# Substitutions in a minibinder against a Thermoproteus BFN domain-containing protein

The target was a BFN domain-containing protein from Thermoproteus.

Target sequence: MESSPSRGSEEPLLSIVTSPYVKSITLIKGGKAFLLQYYPGSRDIYAAVVAKGREERIDDEGVVKAARALTKLMRFIGKAVKSRYYSFTGTIKAEGEALVFKPYISPTSTAVVAIRGNRIVVEVPNVLKKRLEARVDVAAAIRYILRRLNST

Starting binder sequence: MSEAAKEFIKKDIEILKKLKAKLEEAKAKGENSKEAEIDYYHHKEYFKSSLEIRKIALNLEKQ

Folding the sequences together gives this model.
């Protein structure tokens, strides 16, 4: 997939990173970014919105709740594709009632991650399809973060 | 950049330094360094990407 700087500002991008040393989620839309970052073994969580040339920390319990839901998403994606260490980036957009995340999981392979409420489906075409019913509403977490970006 | 953001960037740098030191120690002892290499370079690529994403977001606002 080829992208240009001008077209990147039209579609939200979601980047997820997991390793033994860091967990990170970044959602980019319209020249703004929501950042989530924490370290295994630490109680510290960093969340912020980068907008209008400024980076402003978000430090309330609502954001932490959304970050937990997103952390569940990234752990399930890793389990589904059997990758414990990864950095996956792709577009995320609404398709009906679902949010659809299309990360590159290798230079030649894209997964399709459909998120409908608390239900997550990960599919790699012609390879696998896995489902999880989470205990939290993952779609709501992403929509909350998008609303935070839009209001900034 | 806020002090909180700087603090977390410092934490990333500290992790990177520790992973580099573990890698150099394994090499100096003649031990298998493959896992230390994976840990170091994965974190290094993560850190580079995190800074680049932040930079891109800031630059798009300036347009």
């Amino acid at each position: 997939m080829e992208s240009s700087p001008s077209r990147g500002s039209e579609e939200p991008l979601l980047s997820i990173v997991t390793s033994p040393y860091v967990k990170s989620i970044t959602l980019i839309k319209g020249g703004k970014a929501f950042l989530l970052q924490y370290y295994p073994g630490s109680r510290d969580i960093y969340a912020a919105v980068v907008a209008k040339g400024r980076e402003e920390r978000i430090d309330d319990e609502g954001v932490v709740k959304a970050a937990r839901a997103l952390t569940k998403l990234m752990r399930f994606i890793g389990k589904a594709v059997k990758s414990r260490y990864y950095s996956f980036t792709g577009t995320i957009k609404a398709e009906g009632e679902a949010l659809v995340f299309k990360p590159y999981i290798s230079p030649t392979s894209t997964a399709v991650v459909a998120i409908r409420g608390n239900r997550i489906v990960v599919e790699v075409p012609n390879v696998l399809k896995k489902r999880l019913e989470a205990r939290v509403d993952v779609a709501a977490a992403i929509r909350y973060i998008l609303r935070r970006l839009n209001s900034t | 950049m806020s002090e909180a953001a700087k603090e977390f960037i410092k934490k990333d740098i500290e992790i990177l330094k520790k992973l580099k030191a573990k890698l150099e120690e394994a090499k100096a002892k003649g031990e298998n360094s493959k896992e230390a290499e994976i840990d170091y370079y994965h974190h290094k690529e993560y850190f580079k990407s995190s800074l680049e994403i932040r930079k891109i977001a800031l630059n798009l606002e300036k347009q």

All structures and binding effects were computed, not measured.

## 1. F8→E and L60→M

In the starting binder, F8 in helix 1 lay against target Y39 and Y46, with a backbone hydrogen bond to Y39, while loop residue L60 touched target G31. For this variant, the predicted strength of binding persisted. E8 kept only the Y46 contact and M60 still met G31, so the loss at Y39 had no evident cost. The starting design remained the running best.

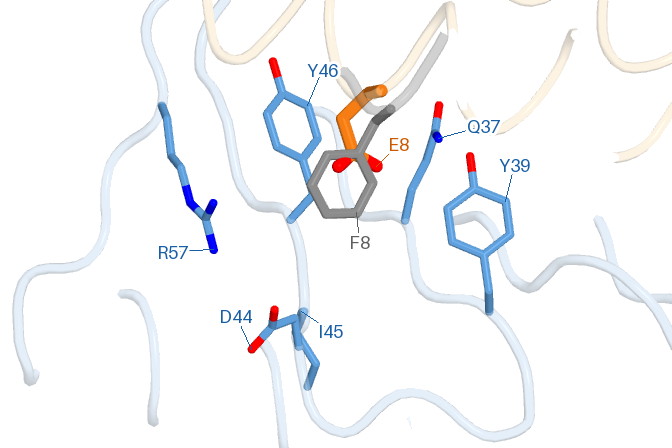
F8→E near target Y39 and Y46, with the old side chain gray, the new one orange and target residues blue. These views use one predicted model apiece and draw its polar contacts as dashes; the description keeps to bonds found in a majority of the models.

## 2. L19→M and D39→L

Binder L19 in helix 1 and D39 in helix 2 both contacted target Y21, and D39 also hydrogen-bonded to it. The takeaway was that modelled binding deteriorated. No reliable pose emerged. Leucine cannot make that side-chain hydrogen bond, but either substitution could have been responsible, and both were dropped.

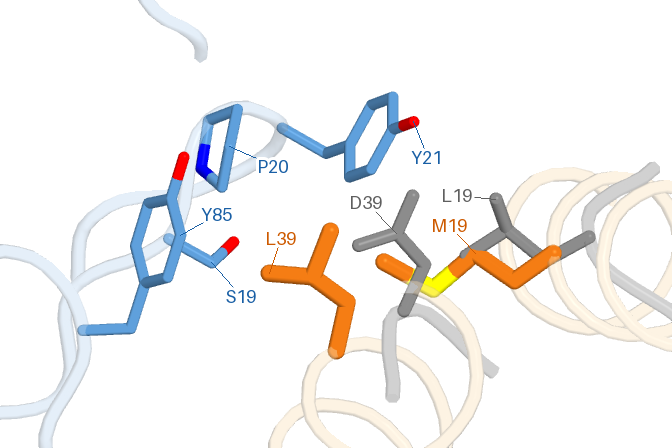
L19→M and D39→L near target P20, Y21 and Y85.

## 3. A4→D and A5→V

Early in helix 1, binder A4 rested on target Y46 and R57, while A5 grazed target Y46 and E55. Relative to the running best, the pair was predicted to be neutral for binding. D4 formed a salt bridge with R57 but left Y46, and V5 met E55, so gains and losses may have cancelled. Neither was kept.

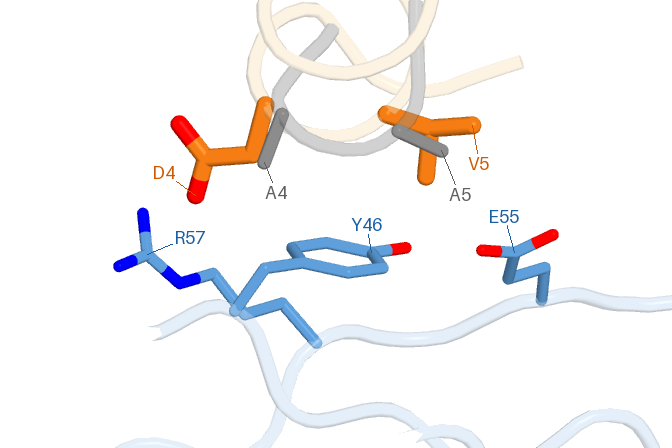
A4→D and A5→V beside target Y46, E55 and R57.

## 4. L19→F and E61→R

Binder L19 touched target Y21, and loop residue E61 lay against target A51 and K52, hydrogen-bonding to the K52 backbone. In essence, the pair pushed predicted binding downward and was discarded. The binder could not be placed with confidence, leaving it unclear whether the bulkier ring or the charge reversal mattered.

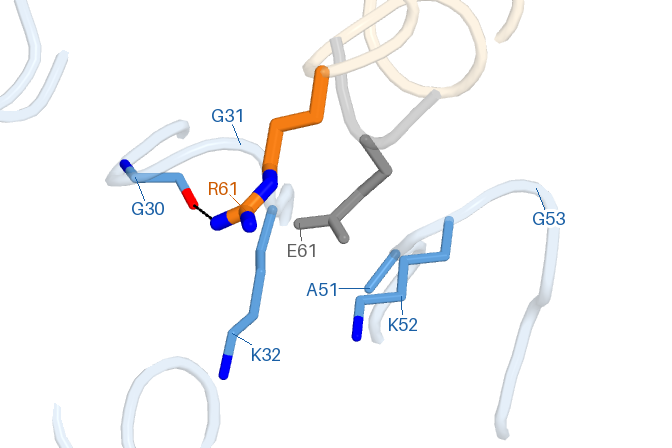
E61→R beside target A51, K52 and G53.

## 5. D12→L

Binder D12, in helix 1, hydrogen-bonded to target Q37 and Y39. Following D12→L, computed binding was reduced, and aspartate was retained. The new pose was uncertain, but leucine's nonpolar side chain would probably have left those polar groups without a partner.

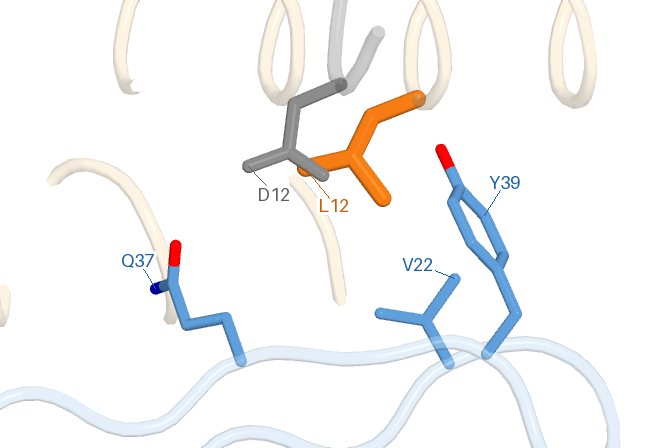
D12→L near target V22, Q37 and Y39.

## 6. A57→F

Binder A57, late in helix 2, contacted only target V50. The A57→F variant was predicted to perform far better than the running best. The ring reached target I28, G31, K32 and A33 as well as V50, apparently filling a largely nonpolar patch that a methyl group had left open. This design became the running best.

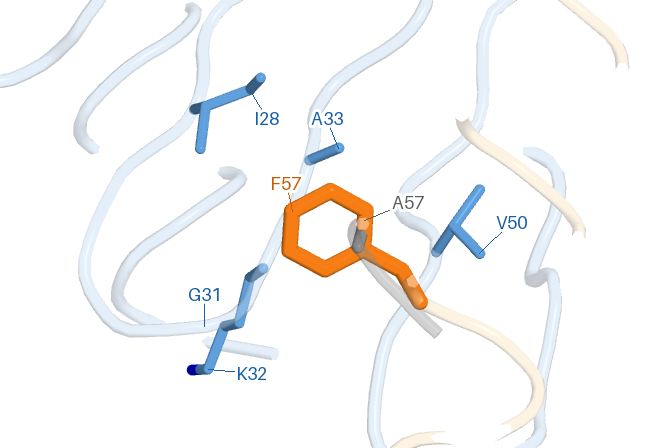
A57→F among target I28, G31, K32, A33 and V50.

## 7. D12→M

With F57 in place, binder D12 still hydrogen-bonded to target Q37 and Y39. For the D12→M variant, the expected strength of binding shrank sharply, and it was set aside. No dependable pose was found. Flexible methionine, like leucine, failed to replace aspartate, suggesting that the site needed polarity.

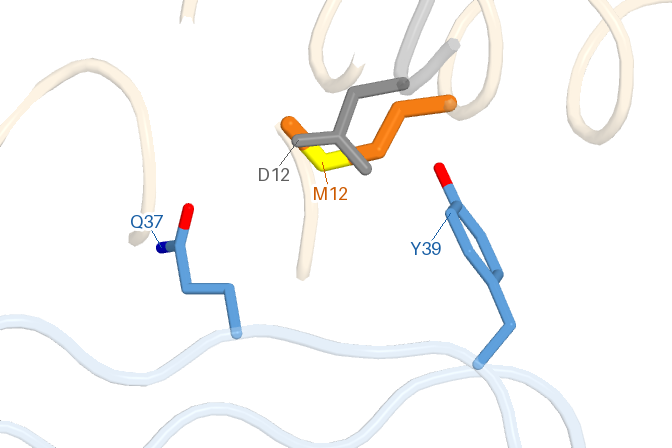
D12→M beside target Q37 and Y39.

## 8. R54→F and F57→M

Binder R54, in helix 2, lay against target L35 and formed a salt bridge with target E55, while F57 covered the patch around target I28 and V50. The upshot was that predicted binding deteriorated severely, and neither substitution was kept. The complex could not be modelled reliably. Losing the charge at 54, the ring at 57 or both may have been the cause.

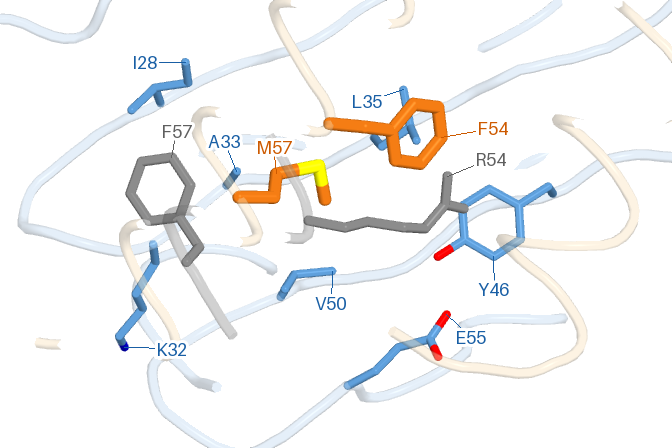
R54→F and F57→M near target I28, L35, V50 and E55.

## 9. F57→M and L58→E

Binder F57 occupied the same patch, and neighbouring L58 touched target V50, G53, R54 and E55, sharing a backbone hydrogen bond with G53. This pair was predicted to be strongly detrimental to binding and was rejected. Its pose was unresolved. Removing the ring again was a plausible cause, but so was placing an acid near target E55.

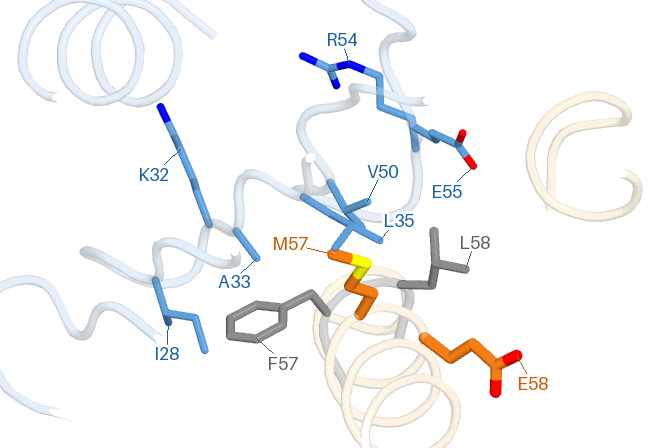
F57→M and L58→E near target I28, V50, R54 and E55.

## 10. H42→F and L58→Y

Binder H42, in helix 2, touched only target Y85, while L58 lay along target V50 and G53 to E55. Overall, the substitutions pushed modelled binding upward. F42 spread across target V17, S19, Y85 and Y86. Y58 gave up V50 and E55 but added a side-chain hydrogen bond to the G53 backbone. Broader packing, the new bond or both may have helped, and the pair was carried forward.

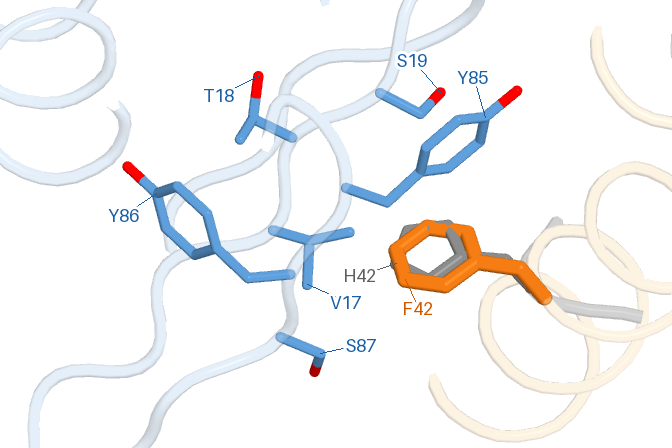
H42→F among target V17, S19, Y85 and Y86.

## 11. A4→Y and D12→I

Binder A4 contacted target Y46 and R57, and D12 bonded to target Q37 and Y39. Following these substitutions, predicted binding was reduced, so neither was adopted. Y4 added hydrogen bonds to the backbone of target I45 and A47, but I12 only brushed target V22 and Y39, and binder R54 lost its salt bridge. The result fitted the other nonpolar replacements of D12, although the effect of Y4 was not isolated.

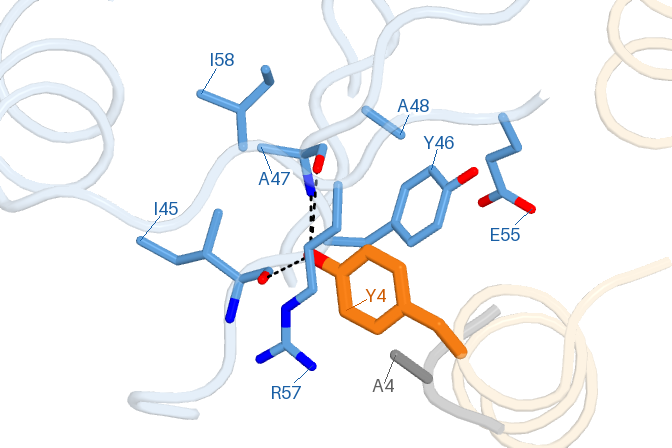
A4→Y near target I45, Y46, A47 and R57.

## 12. F42→M and E61→Y

Binder F42 covered target V17, S19, Y85 and Y86, whereas E61 now scarcely reached target K52. In the predictions, this variant performed far worse than the running best and was dropped. M42 retained only Y85, while Y61 made a backbone hydrogen bond with target G53. Lost aromatic packing was a likely explanation, though Y61 may have contributed.

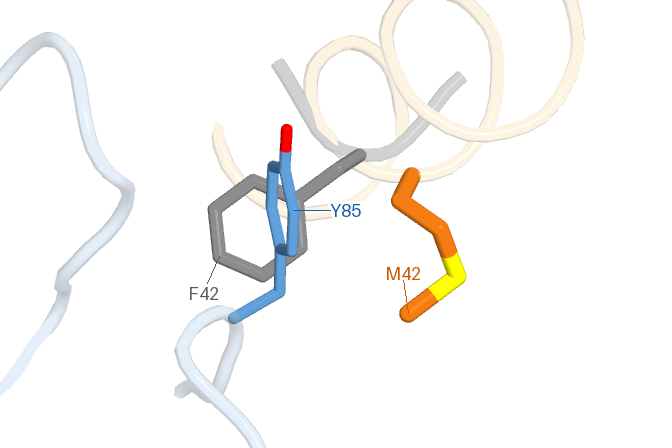
F42→M beside target Y85, with the old binder laid onto the new pose.

## 13. S49→R

Binder S49, in helix 2, had no consistent contact with the target. For the S49→R variant, the computed strength of binding stayed about the same. R49 merely skimmed target S87, probably too lightly to matter, while contacts elsewhere were both gained and lost. The running best kept serine.

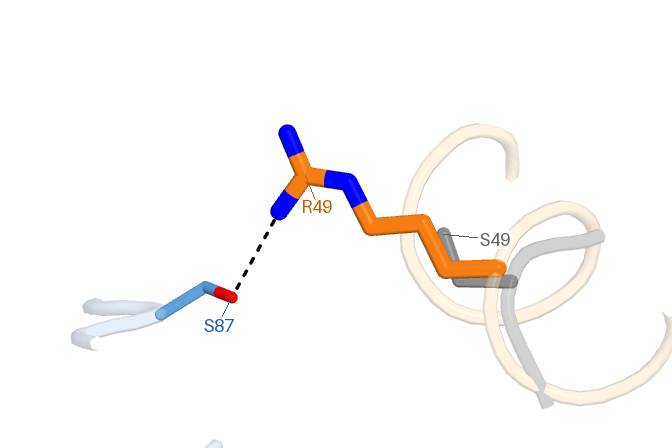
S49→R near target S87.

## 14. F57→W and Y58→L

Binder F57 touched target I28, G31, K32, A33 and V50, and the Y58 side chain hydrogen-bonded to the backbone of target G53. The takeaway was a steep deterioration in expected binding. W57 kept only G31 and V50, suggesting that the larger ring fitted poorly, and L58 lost the hydrogen bonds to G53. The two effects could not be separated, and both substitutions were discarded.

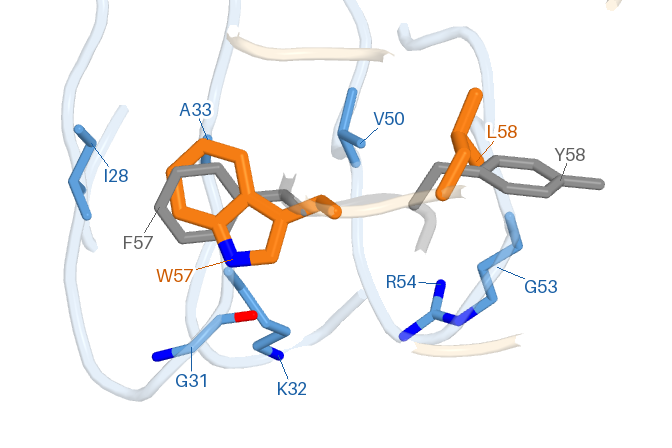
F57→W and Y58→L near target I28, G31, V50 and G53.

## 15. D39→M and S49→R

Binder D39 hydrogen-bonded to target Y21 and Y85, while S49 lacked a regular partner. Relative to the running best, the pair was predicted to be beneficial for binding, and both were kept. M39 settled against target P20, Y21 and Y85, R49 formed a salt bridge with target E2, and binder K22 gained a hydrogen bond to Y21. Because S49→R alone had been neutral, methionine's fit among these rings probably mattered, although the new salt bridge may also have helped.

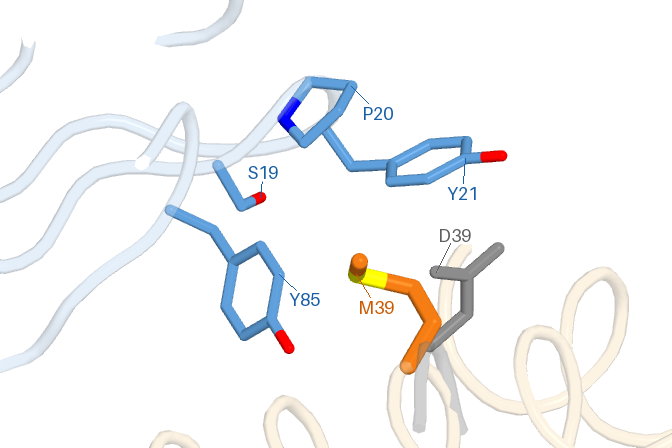
D39→M among target S19, P20, Y21 and Y85.

## 16. K22→A and R54→H

Binder K22, in helix 1, hydrogen-bonded to target Y21, and binder R54 touched target L35 and paired with the charge of target E55. Together, the substitutions pushed predicted binding downward and were not retained. A22 made no lasting contact, H54 met target Y46 instead of L35 and E55, and binder Y58 lost its bonds to target G53. Any of these losses could have contributed.

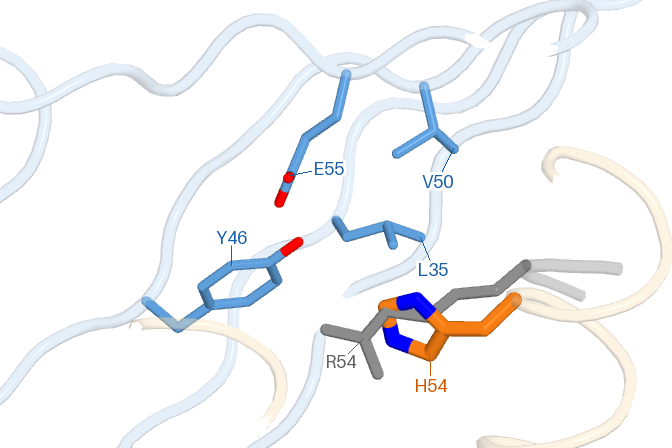
R54→H near target L35, Y46, V50 and E55.

## The overall best design and what the target favored

Design 15 was the overall best. It carried D39→M, H42→F, S49→R, A57→F and L58→Y, and was predicted to bind far better than the start, with a confidently modelled interface.

Final binder sequence: MSEAAKEFIKKDIEILKKLKAKLEEAKAKGENSKEAEIMYYFHKEYFKRSLEIRKIFYNLEKQ

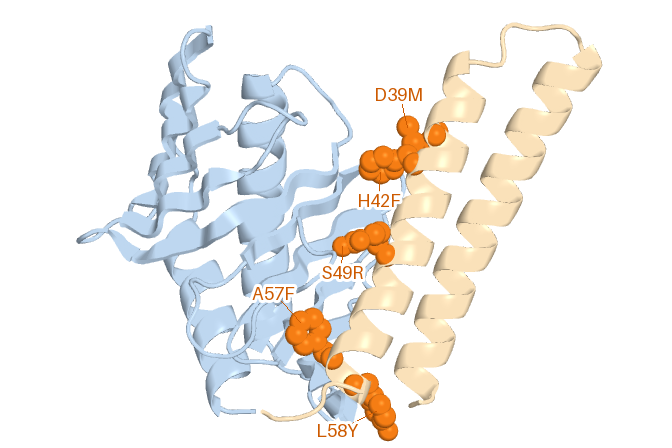
The final complex, with the target pale blue, the binder pale orange and side chains that differ from the start as orange spheres.

The predictions most clearly favored phenylalanine at binder position 57, against target I28, A33 and V50, and a hydrogen-bonding aspartate at 12, facing target Q37 and Y39. Paired substitutions gave less direct support to phenylalanine at 42 near target V17 and Y85, methionine at 39 among target P20, Y21 and Y85, tyrosine at 58 beside the target G53 backbone, and arginine at 54 opposite target E55. Binder positions 4, 5, 8, 49 and 60 tolerated some change.

The predictions argued against nonpolar residues at 12 and, in the combinations tried, against methionine at 42 or 57, tryptophan at 57, and replacing the arginine at 54.